The target is the large ribosomal subunit protein uL22 from an unclassified member of the Caldilineaceae. Its binding site brings together a short loop and the helix beside it, an acidic patch next to a strand tyrosine, and an acidic C-terminal tail that carries a tryptophan.

Target sequence: MEVTAKMRFTGISARKARLVVNEVRGMHALEAVDMLRHMPQRAAGVLAGTITSALHNASENLGLDQDDMYIKAVYADQAPMRRWRRFAGRGRFKPWRRRSSHITVVLDEVDAADDWLEEGI

The binder is a nanobody of 119 residues, numbered sequentially along the chain, and it starts as: QVQLVESGGGLVQAGGSLRLSCAASGSIPSRNAMGWYRQAPGKQRELVAAIKSSGKTIYADSVKGRFTISRDNAKNTVYLQMNSLKPGDTAVYYCNLVDLRLYPGPAYWGQGTQVTVSS

Here is the predicted structure of the unmutated complex.
């Protein structure tokens, strides 16, 4: 059973977010959260929070065991560029936002020990 | 990087008991599952029992109530107590360890130990 969480407009470029996102693909979700807490990048904190939200939804809304949840998919998409403010005057424009991203996490349940014991490398 | 050493196999009469042991050494992940598979001649390998580092267990239906899996996390050793053995339990029993920190995780196998149950 899949559980999805998304964090929109993270304030982190998609390129920077992907460096962190790629480190956790396929990981056990609780292990990923623990690893991310020890990483210095701001994207790690955002991703850890997103995974934690998905884990709480899995346990609270679907009755799933968080210990059985793995990161099936995780990715960052470039967010549309927004202009928060501009001068009303001609030719005076200051970009006040840097590029941003949306981070999406999909967890899936892997419960059977048989699947794990047979599918090793 | 992980080595598994099985022991405890042998010949036993039907209705008898054996205890298999498997010691893991090397770089053992803190989140893992250990277990036993068996393969009889001409048959596919099948899961017998498995136990996670958390203590959660699973058993094949054919061995429930007769076999008990346990582990000693301090020694990284898994045990299979096999009671009320039947000739159909005759097989090579393989110890297995899987790294559960990712899916799919790396798996490691022992060399196998022969269990023969005579009538």
């Amino acid at each position: 059973m899949e559980v999805t969480a998304k964090m929109r407009f993270t304030g982190i470029s998609a390129r920077k977010a992907r460096l962190v996102v790629n480190e956790v693909r396929g990981m056990h979700a609780l292990e990923a959260v623990d690893m991310l807490r020890h990483m210095p990048q701001r994207a790690a904190g955002v991703l850890a929070g997103t995974i934690t939200s998905a884990l709480h939804n899995a346990s609270e809304n679907l009755g799933l065991d968080q210990d059985d949840m793995y990161i099936k998919a995780v990715y960052a998409d470039q967010a549309p560029m927004r202009r928060w403010r501009r001068f009303a005057g001609r030719g005076r424009f200051k970009p006040w936002r840097r590029r941003s991203s949306h981070i999406t996490v999909v967890l899936d349940e892997v419960d059977a020990a048989d699947d794990w014991l047979e599918e090793g490398i | 990087q992980v080595q598994l050493v099985e022991s405890g196999g042998g010949l036993v009469q039907a209705g008898g008991s054996l205890r298999l042991s498997c010691a893991a050494s090397g770089s053992i992940p803190s989140r893992n599952a250990m277990g036993w598979y068996r393969q009889a001649p001409g048959k596919q390998r099948e899961l017998v029992a498995a136990i996670k580092s958390s203590g959660k267990t699973i058993y094949a239906d054919s061995v429930k109530g007769r076999f008990t899996i346990s582990r000693d996390n301090a020694k990284n050793t898994v045990y299979l107590q096999m009671n009320s053995l039947k000739p159909g339990d005759t097989a090579v029993y393989y110890c297995n360890l899987v790294d559960l920190r990712l899916y799919p995780g790396p798996a490691y196998w022992g060399q196998g130990t022969q269990v023969t149950v005579s009538s």

All structures and binding outcomes here are computational estimates, and none has been measured.

In the starting design, which is the first running best, the binder's CDR3 forms backbone hydrogen bonds from Leu100, Arg101 and Tyr103 to target Tyr70, His28 and Gly26, respectively. Arg31 in CDR1 and Lys52 and Lys56 in CDR2 form salt bridges with the target, while framework residues Tyr37 and Leu47 rest against its tail.

The L100S/Y103F/P104E/P106A variant of the binder is predicted to lose much of its affinity. It cannot be placed reliably on the target, so only the old contacts offer clues. Serine gives up the hydrophobic bulk that binder Leu100 sets against target Trp116, and phenylalanine lacks the hydroxyl with which binder Tyr103 probably bonds to target Glu119. The new Glu104 may also repel that glutamate, while Pro106 has no steady contact to lose. No single substitution can be blamed.

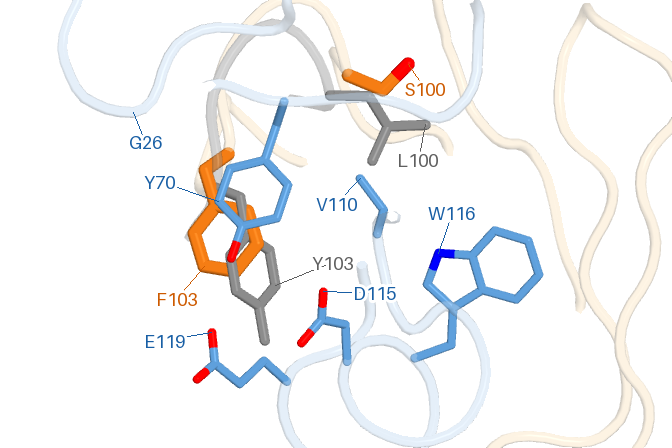
Y103F and L100S, with old side chains in gray, new ones in orange and target residues, including Tyr70, Trp116 and Glu119, in blue. These views use one predicted model apiece and draw its polar contacts as dashes; the text follows the consensus of the predictions, so the two can differ.

For L100R, the predicted binding outlook is likely neutral. The arginine keeps the backbone hydrogen bond to target Tyr70 and adds salt bridges to target Asp67 and Asp68, but the leucine's packing on target Trp116 is lost and the binder shifts. Gains and losses may cancel, which shows why new salt bridges alone do not guarantee an improvement. The substitution is not kept.

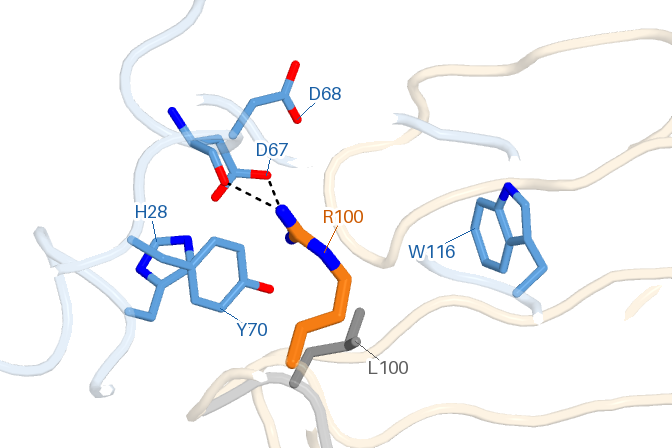
L100R beside target Asp67, Asp68, Tyr70 and Trp116.

On a quick computed pass, R101N/Y103S/P104K/A107L seems to hurt binding badly. No dependable pose emerges. In the running best, binder Arg101 lies against target Glu31, and the Tyr103 ring against target Tyr70, Val110, Trp116 and Glu119. Shorter side chains would give up much of that packing and might loosen the CDR3 backbone bonds, although the changes at 104 and 107, near the target's tail, could also contribute.

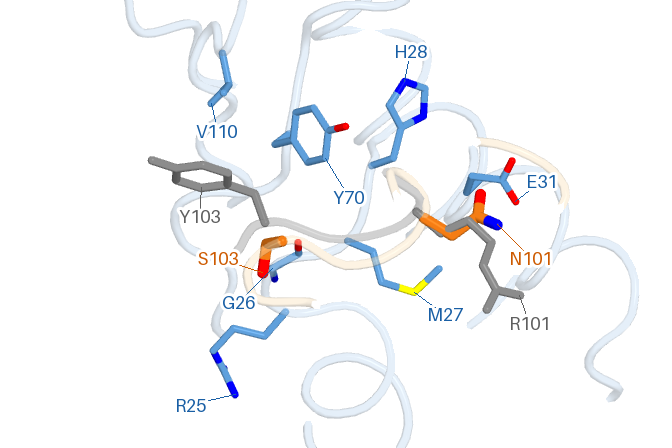
Y103S and R101N laid onto the earlier design's pose, with target Gly26, His28, Glu31, Tyr70 and Val110.

A33R/I58A/L100F/A107N is predicted to be unfavorable for binding. In a shifted pose, binder Arg33 reaches target Ala112 and binder Asn107 hydrogen-bonds to target Glu119. However, trimming Ile58 in CDR2 removes its contact with target Ala113, and Phe100 settles against target His28 and Val110 without the old backbone bond to Tyr70. The new contacts apparently do not make up for the arrangement they replace.

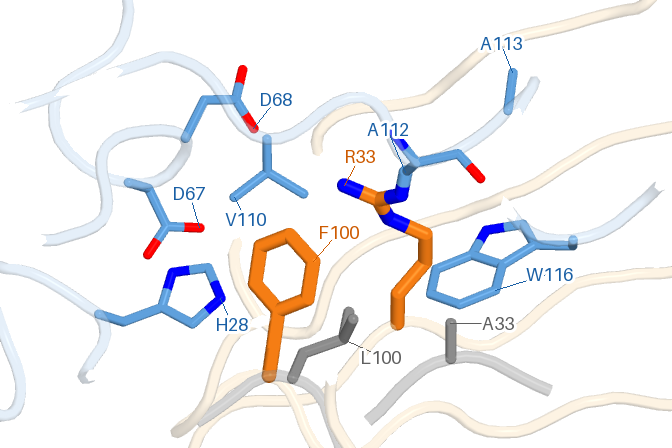
L100F and A33R among target His28, Val110, Ala112 and Trp116.

The R31Y variant is expected to lose affinity sharply. Binder Arg31 lies against target His28 and Glu31 and forms salt bridges with target Glu31 and Asp67, whereas the tyrosine version finds no convincing binding position. Because this substitution stands alone, the loss belongs to this position. The likely reason is that a neutral ring cannot replace a positive charge among carboxylates.

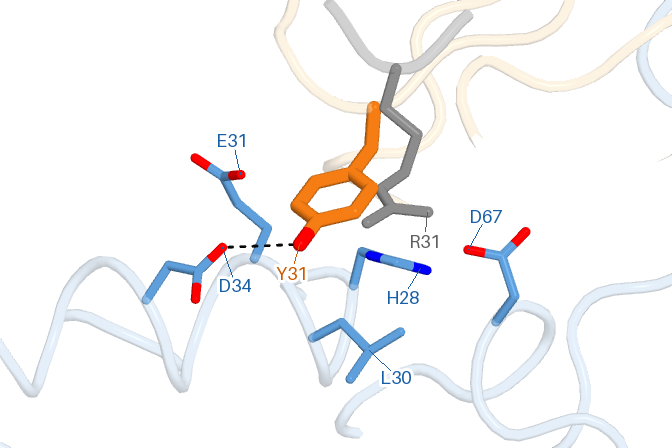
R31Y near target His28, Glu31, Asp34 and Asp67.

The modelled binding outlook for I58K is likely neutral. The binder's isoleucine touches target Ala113, while the lysine lies along target Asp111 and Trp116 and pairs with the aspartate. An exposed salt bridge often barely repays the cost of shedding water, which may be the case here. The starting design remains the running best.

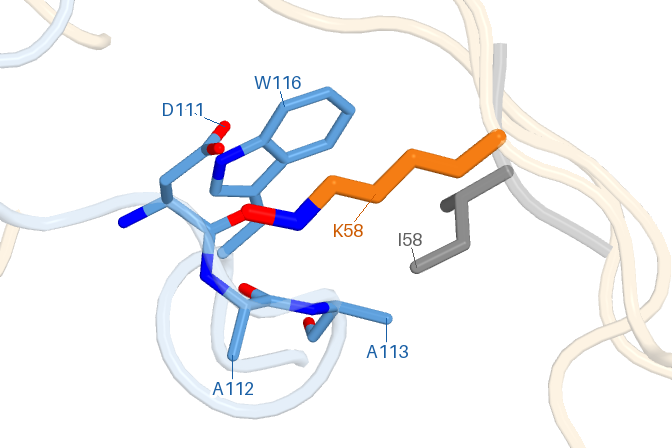
I58K with target Asp111, Ala113 and Trp116.

At a first look, I58M/L100I/R101K/Y103R seems to hurt predicted binding. The CDR3 backbone bonds survive, Lys101 lies against target Glu31 as the arginine does, and Met58 adds contact with target Trp116. Binder positions 100 and 103 both lose that tryptophan, however, and Arg103 trades a hydrogen bond to target Glu119 for a salt bridge to target Asp115. Poorer CDR3 packing is a plausible cause, though the substitutions cannot be separated.

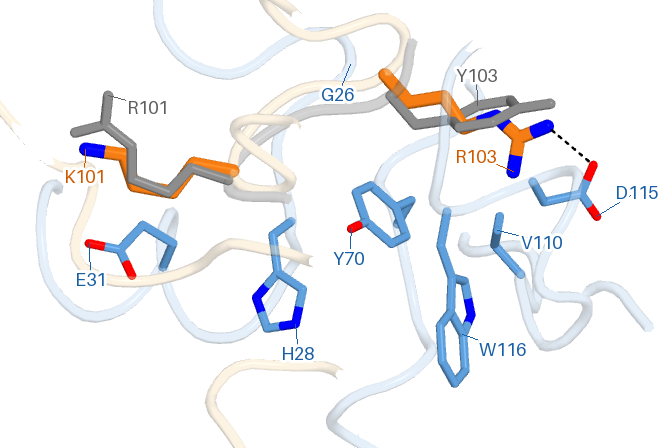
Y103R and R101K with target Gly26, His28, Glu31, Tyr70 and Asp115.

G105P is computed to be strongly unfavorable for binding. Binder Gly105 only grazes target Glu119, and the variant has no reliable pose, so contacts do not explain the loss. Glycine can adopt backbone angles that proline cannot, and CDR3 may need that freedom to present the neighboring residues.

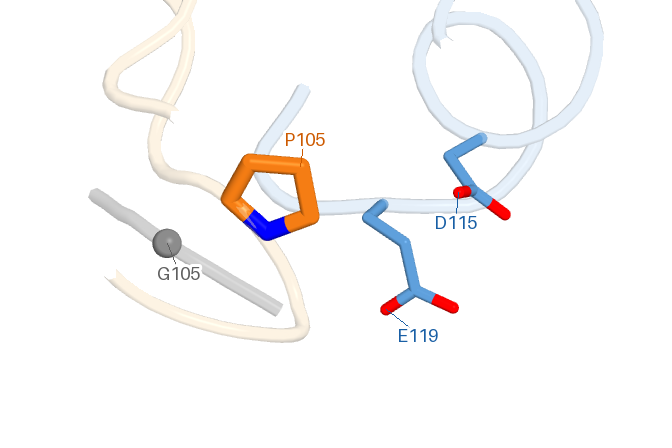
G105P near target Asp115 and Glu119.

The R31H/I58M/L100M/Y103T variant suffers a large loss of predicted affinity. Its position on the target is uncertain. Histidine is mostly uncharged and is unlikely to sustain the salt bridges of binder Arg31, while threonine cannot cover the surface that binder Tyr103 does. Either change could matter, and the effect of the methionines is hidden among them.

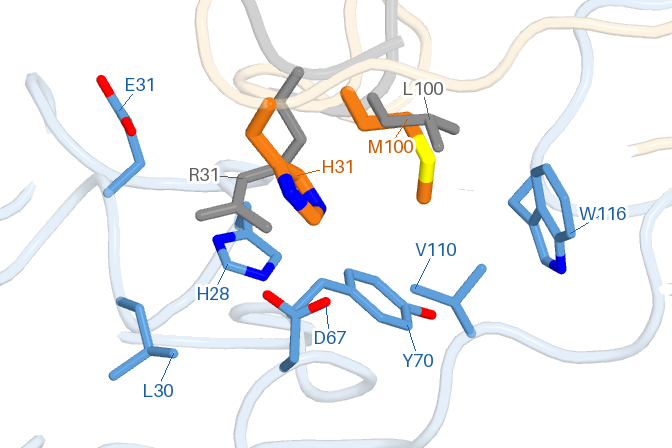
R31H and L100M with target His28, Glu31, Asp67, Tyr70 and Trp116.

For K52R/I58K/L100R/L102Y, the predicted binding outlook is likely positive. Binder Lys52 pairs with target Asp68, and its arginine replacement reaches Asp67 as well. Binder Arg100 gives up the leucine's contacts to form salt bridges with target Asp67 and Asp115 and a hydrogen bond to the Asp67 backbone. Tyr102 lies on target Met27 as the leucine does, and Lys58 has no steady partner. Elsewhere, binder Arg31 and Lys56 gain salt bridges to target Asp34 and Asp65, respectively.

Since I58K and L100R are each neutral alone, the gain may come from the other substitutions or from the combination, perhaps as the arginines share the acidic patch. All four are carried forward in the new running best.

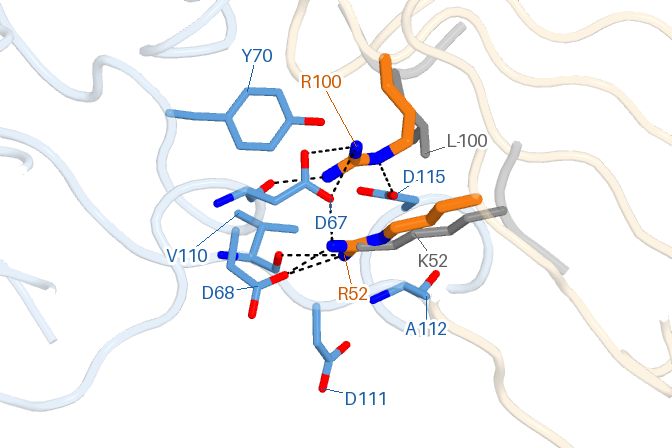
K52R and L100R beside target Asp67, Asp68 and Asp115.

A quick computed pass on S30G suggests that it is binding-neutral. Neither serine nor glycine at this CDR1 position touches the target consistently, so there seems little to gain or lose, even next to binder Arg31. The serine stays.

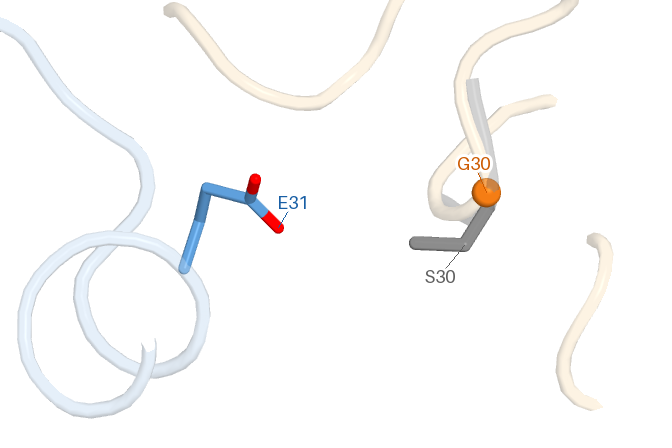
S30G near target Glu31.

R52K/R100L/Y102L/Y103P is expected to be very unfavorable for binding. The variant, which has no trustworthy pose, returns three positions to their starting residues, removing the arginines that share target Asp67. It also replaces binder Tyr103 with proline, which has neither an aromatic ring to set against target Tyr70 and Val110 nor a backbone NH. The main-chain pairing with target Gly26 may therefore suffer too.

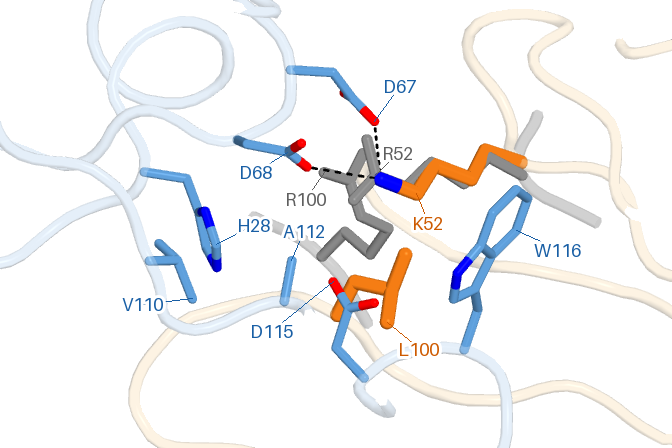
R52K and R100L with target Asp67, Asp68, Asp115 and Trp116.

The R31Y/K58V/R100W/Y103N variant is predicted to bind far more weakly. No clear binding arrangement is found. Binder Lys58 has no steady contact at stake, but Arg31 pairs with target Glu31 and Asp34, and Arg100 with target Asp67 and Asp115. Aromatic residues cannot make those salt bridges, and asparagine removes the ring at 103. The result agrees with R31Y alone, without showing what the other substitutions add.

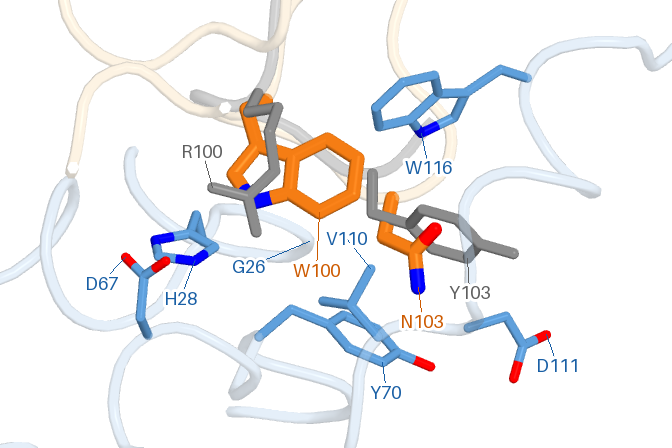
R100W and Y103N with target Gly26, Asp67, Tyr70 and Val110.

The modelled outlook for R31Y/R100L/Y102G/Y103R is likely negative, by a wide margin. The binder again cannot be placed with confidence. The same arginines are removed, and glycine at 102 leaves no side chain to meet target Met27. A new arginine at 103 does not compensate, which suggests that it matters where a positive charge sits.

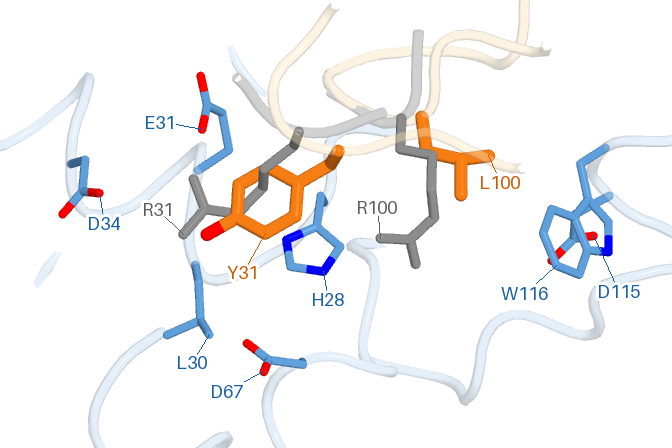
R31Y and R100L with target Glu31, Asp34, Asp67 and Asp115.

On a quick pass, V98L seems to help predicted binding greatly. Binder Val98, near the base of CDR3, only brushes target Trp116 in the running best, whereas the longer leucine rests against target Asp115. Contacts along the tail rearrange as well: binder Leu47 and Lys58 now meet target Glu118, and target Trp116 gains binder Lys56 while losing binder Ala33. The extra carbon probably fills space and helps the tail settle across CDR2 and the framework. This variant becomes the running best.

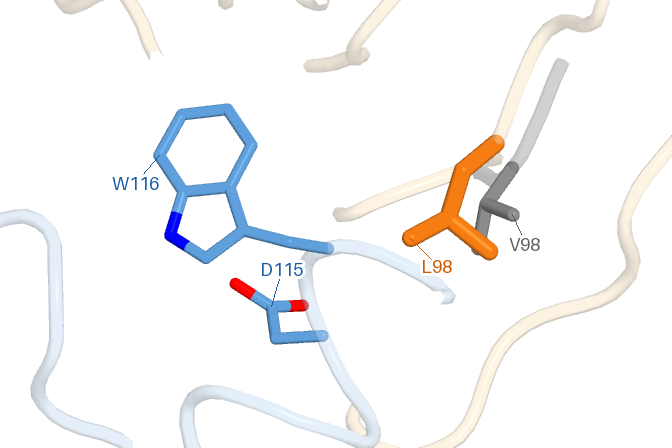
V98L beside target Asp115 and Trp116.

R100L is predicted to be highly unfavorable for binding. Binder Arg100 hydrogen-bonds to target His28 and the Asp67 backbone, and bridges target Asp67 and Asp115. Leucine recovers the backbone bond to target Tyr70, but the binder moves, and its Arg31 loses target Leu30 and Asp34 while its Leu47 loses target Glu118. Leucine and arginine are about equal in the starting design, so the arginine's value appears to depend on the substitutions around it. Arg100 is retained.

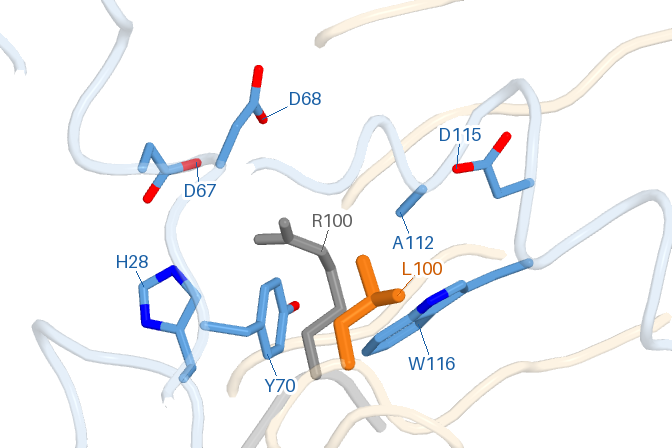
R100L with target His28, Asp67, Tyr70 and Asp115.

The best design overall is K52R/I58K/V98L/L100R/L102Y, which has a confidently modelled interface and is predicted to bind far better than the start.

Final sequence: QVQLVESGGGLVQAGGSLRLSCAASGSIPSRNAMGWYRQAPGKQRELVAAIRSSGKTKYADSVKGRFTISRDNAKNTVYLQMNSLKPGDTAVYYCNLLDRRYYPGPAYWGQGTQVTVSS

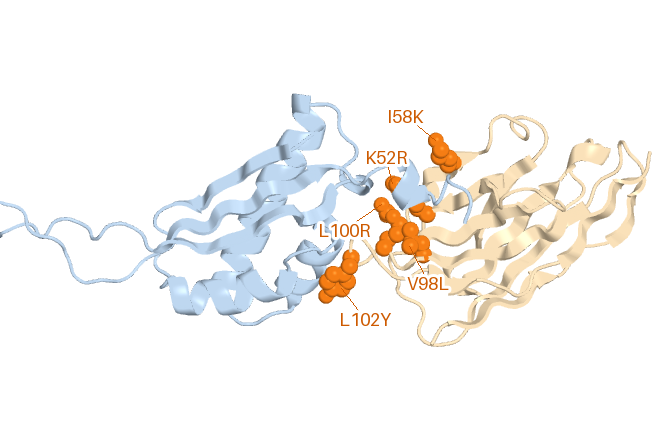
The final complex, with the target in pale blue, the binder in pale orange and side chains that differ from the start as orange spheres.

Against this target, the predictions favor long, positively charged side chains that reach its clustered carboxylates. Binder Arg31 pairs with target Glu31 and Asp34, and binder Arg52, Lys56 and Arg100 together engage target Asp65, Asp67, Asp68 and Asp115. Single substitutions support Arg31 and, in the final setting, Arg100. They also favor leucine over valine at 98, against the target's tail. Binder Lys58 ends up on target Trp116 and Glu118, and binder Tyr102 on target Met27, but neither is shown to help by itself.

The predictions also favor a CDR3 whose backbone at 101 and 103 pairs with target His28 and Gly26, with a tyrosine at 103 lying on target Tyr70 and Val110. Every variant that replaces this tyrosine fares worse, though always alongside other substitutions. The clearest things to avoid are tyrosine at 31, proline at 105, and a return to leucine at 100 once the surrounding charged network is in place.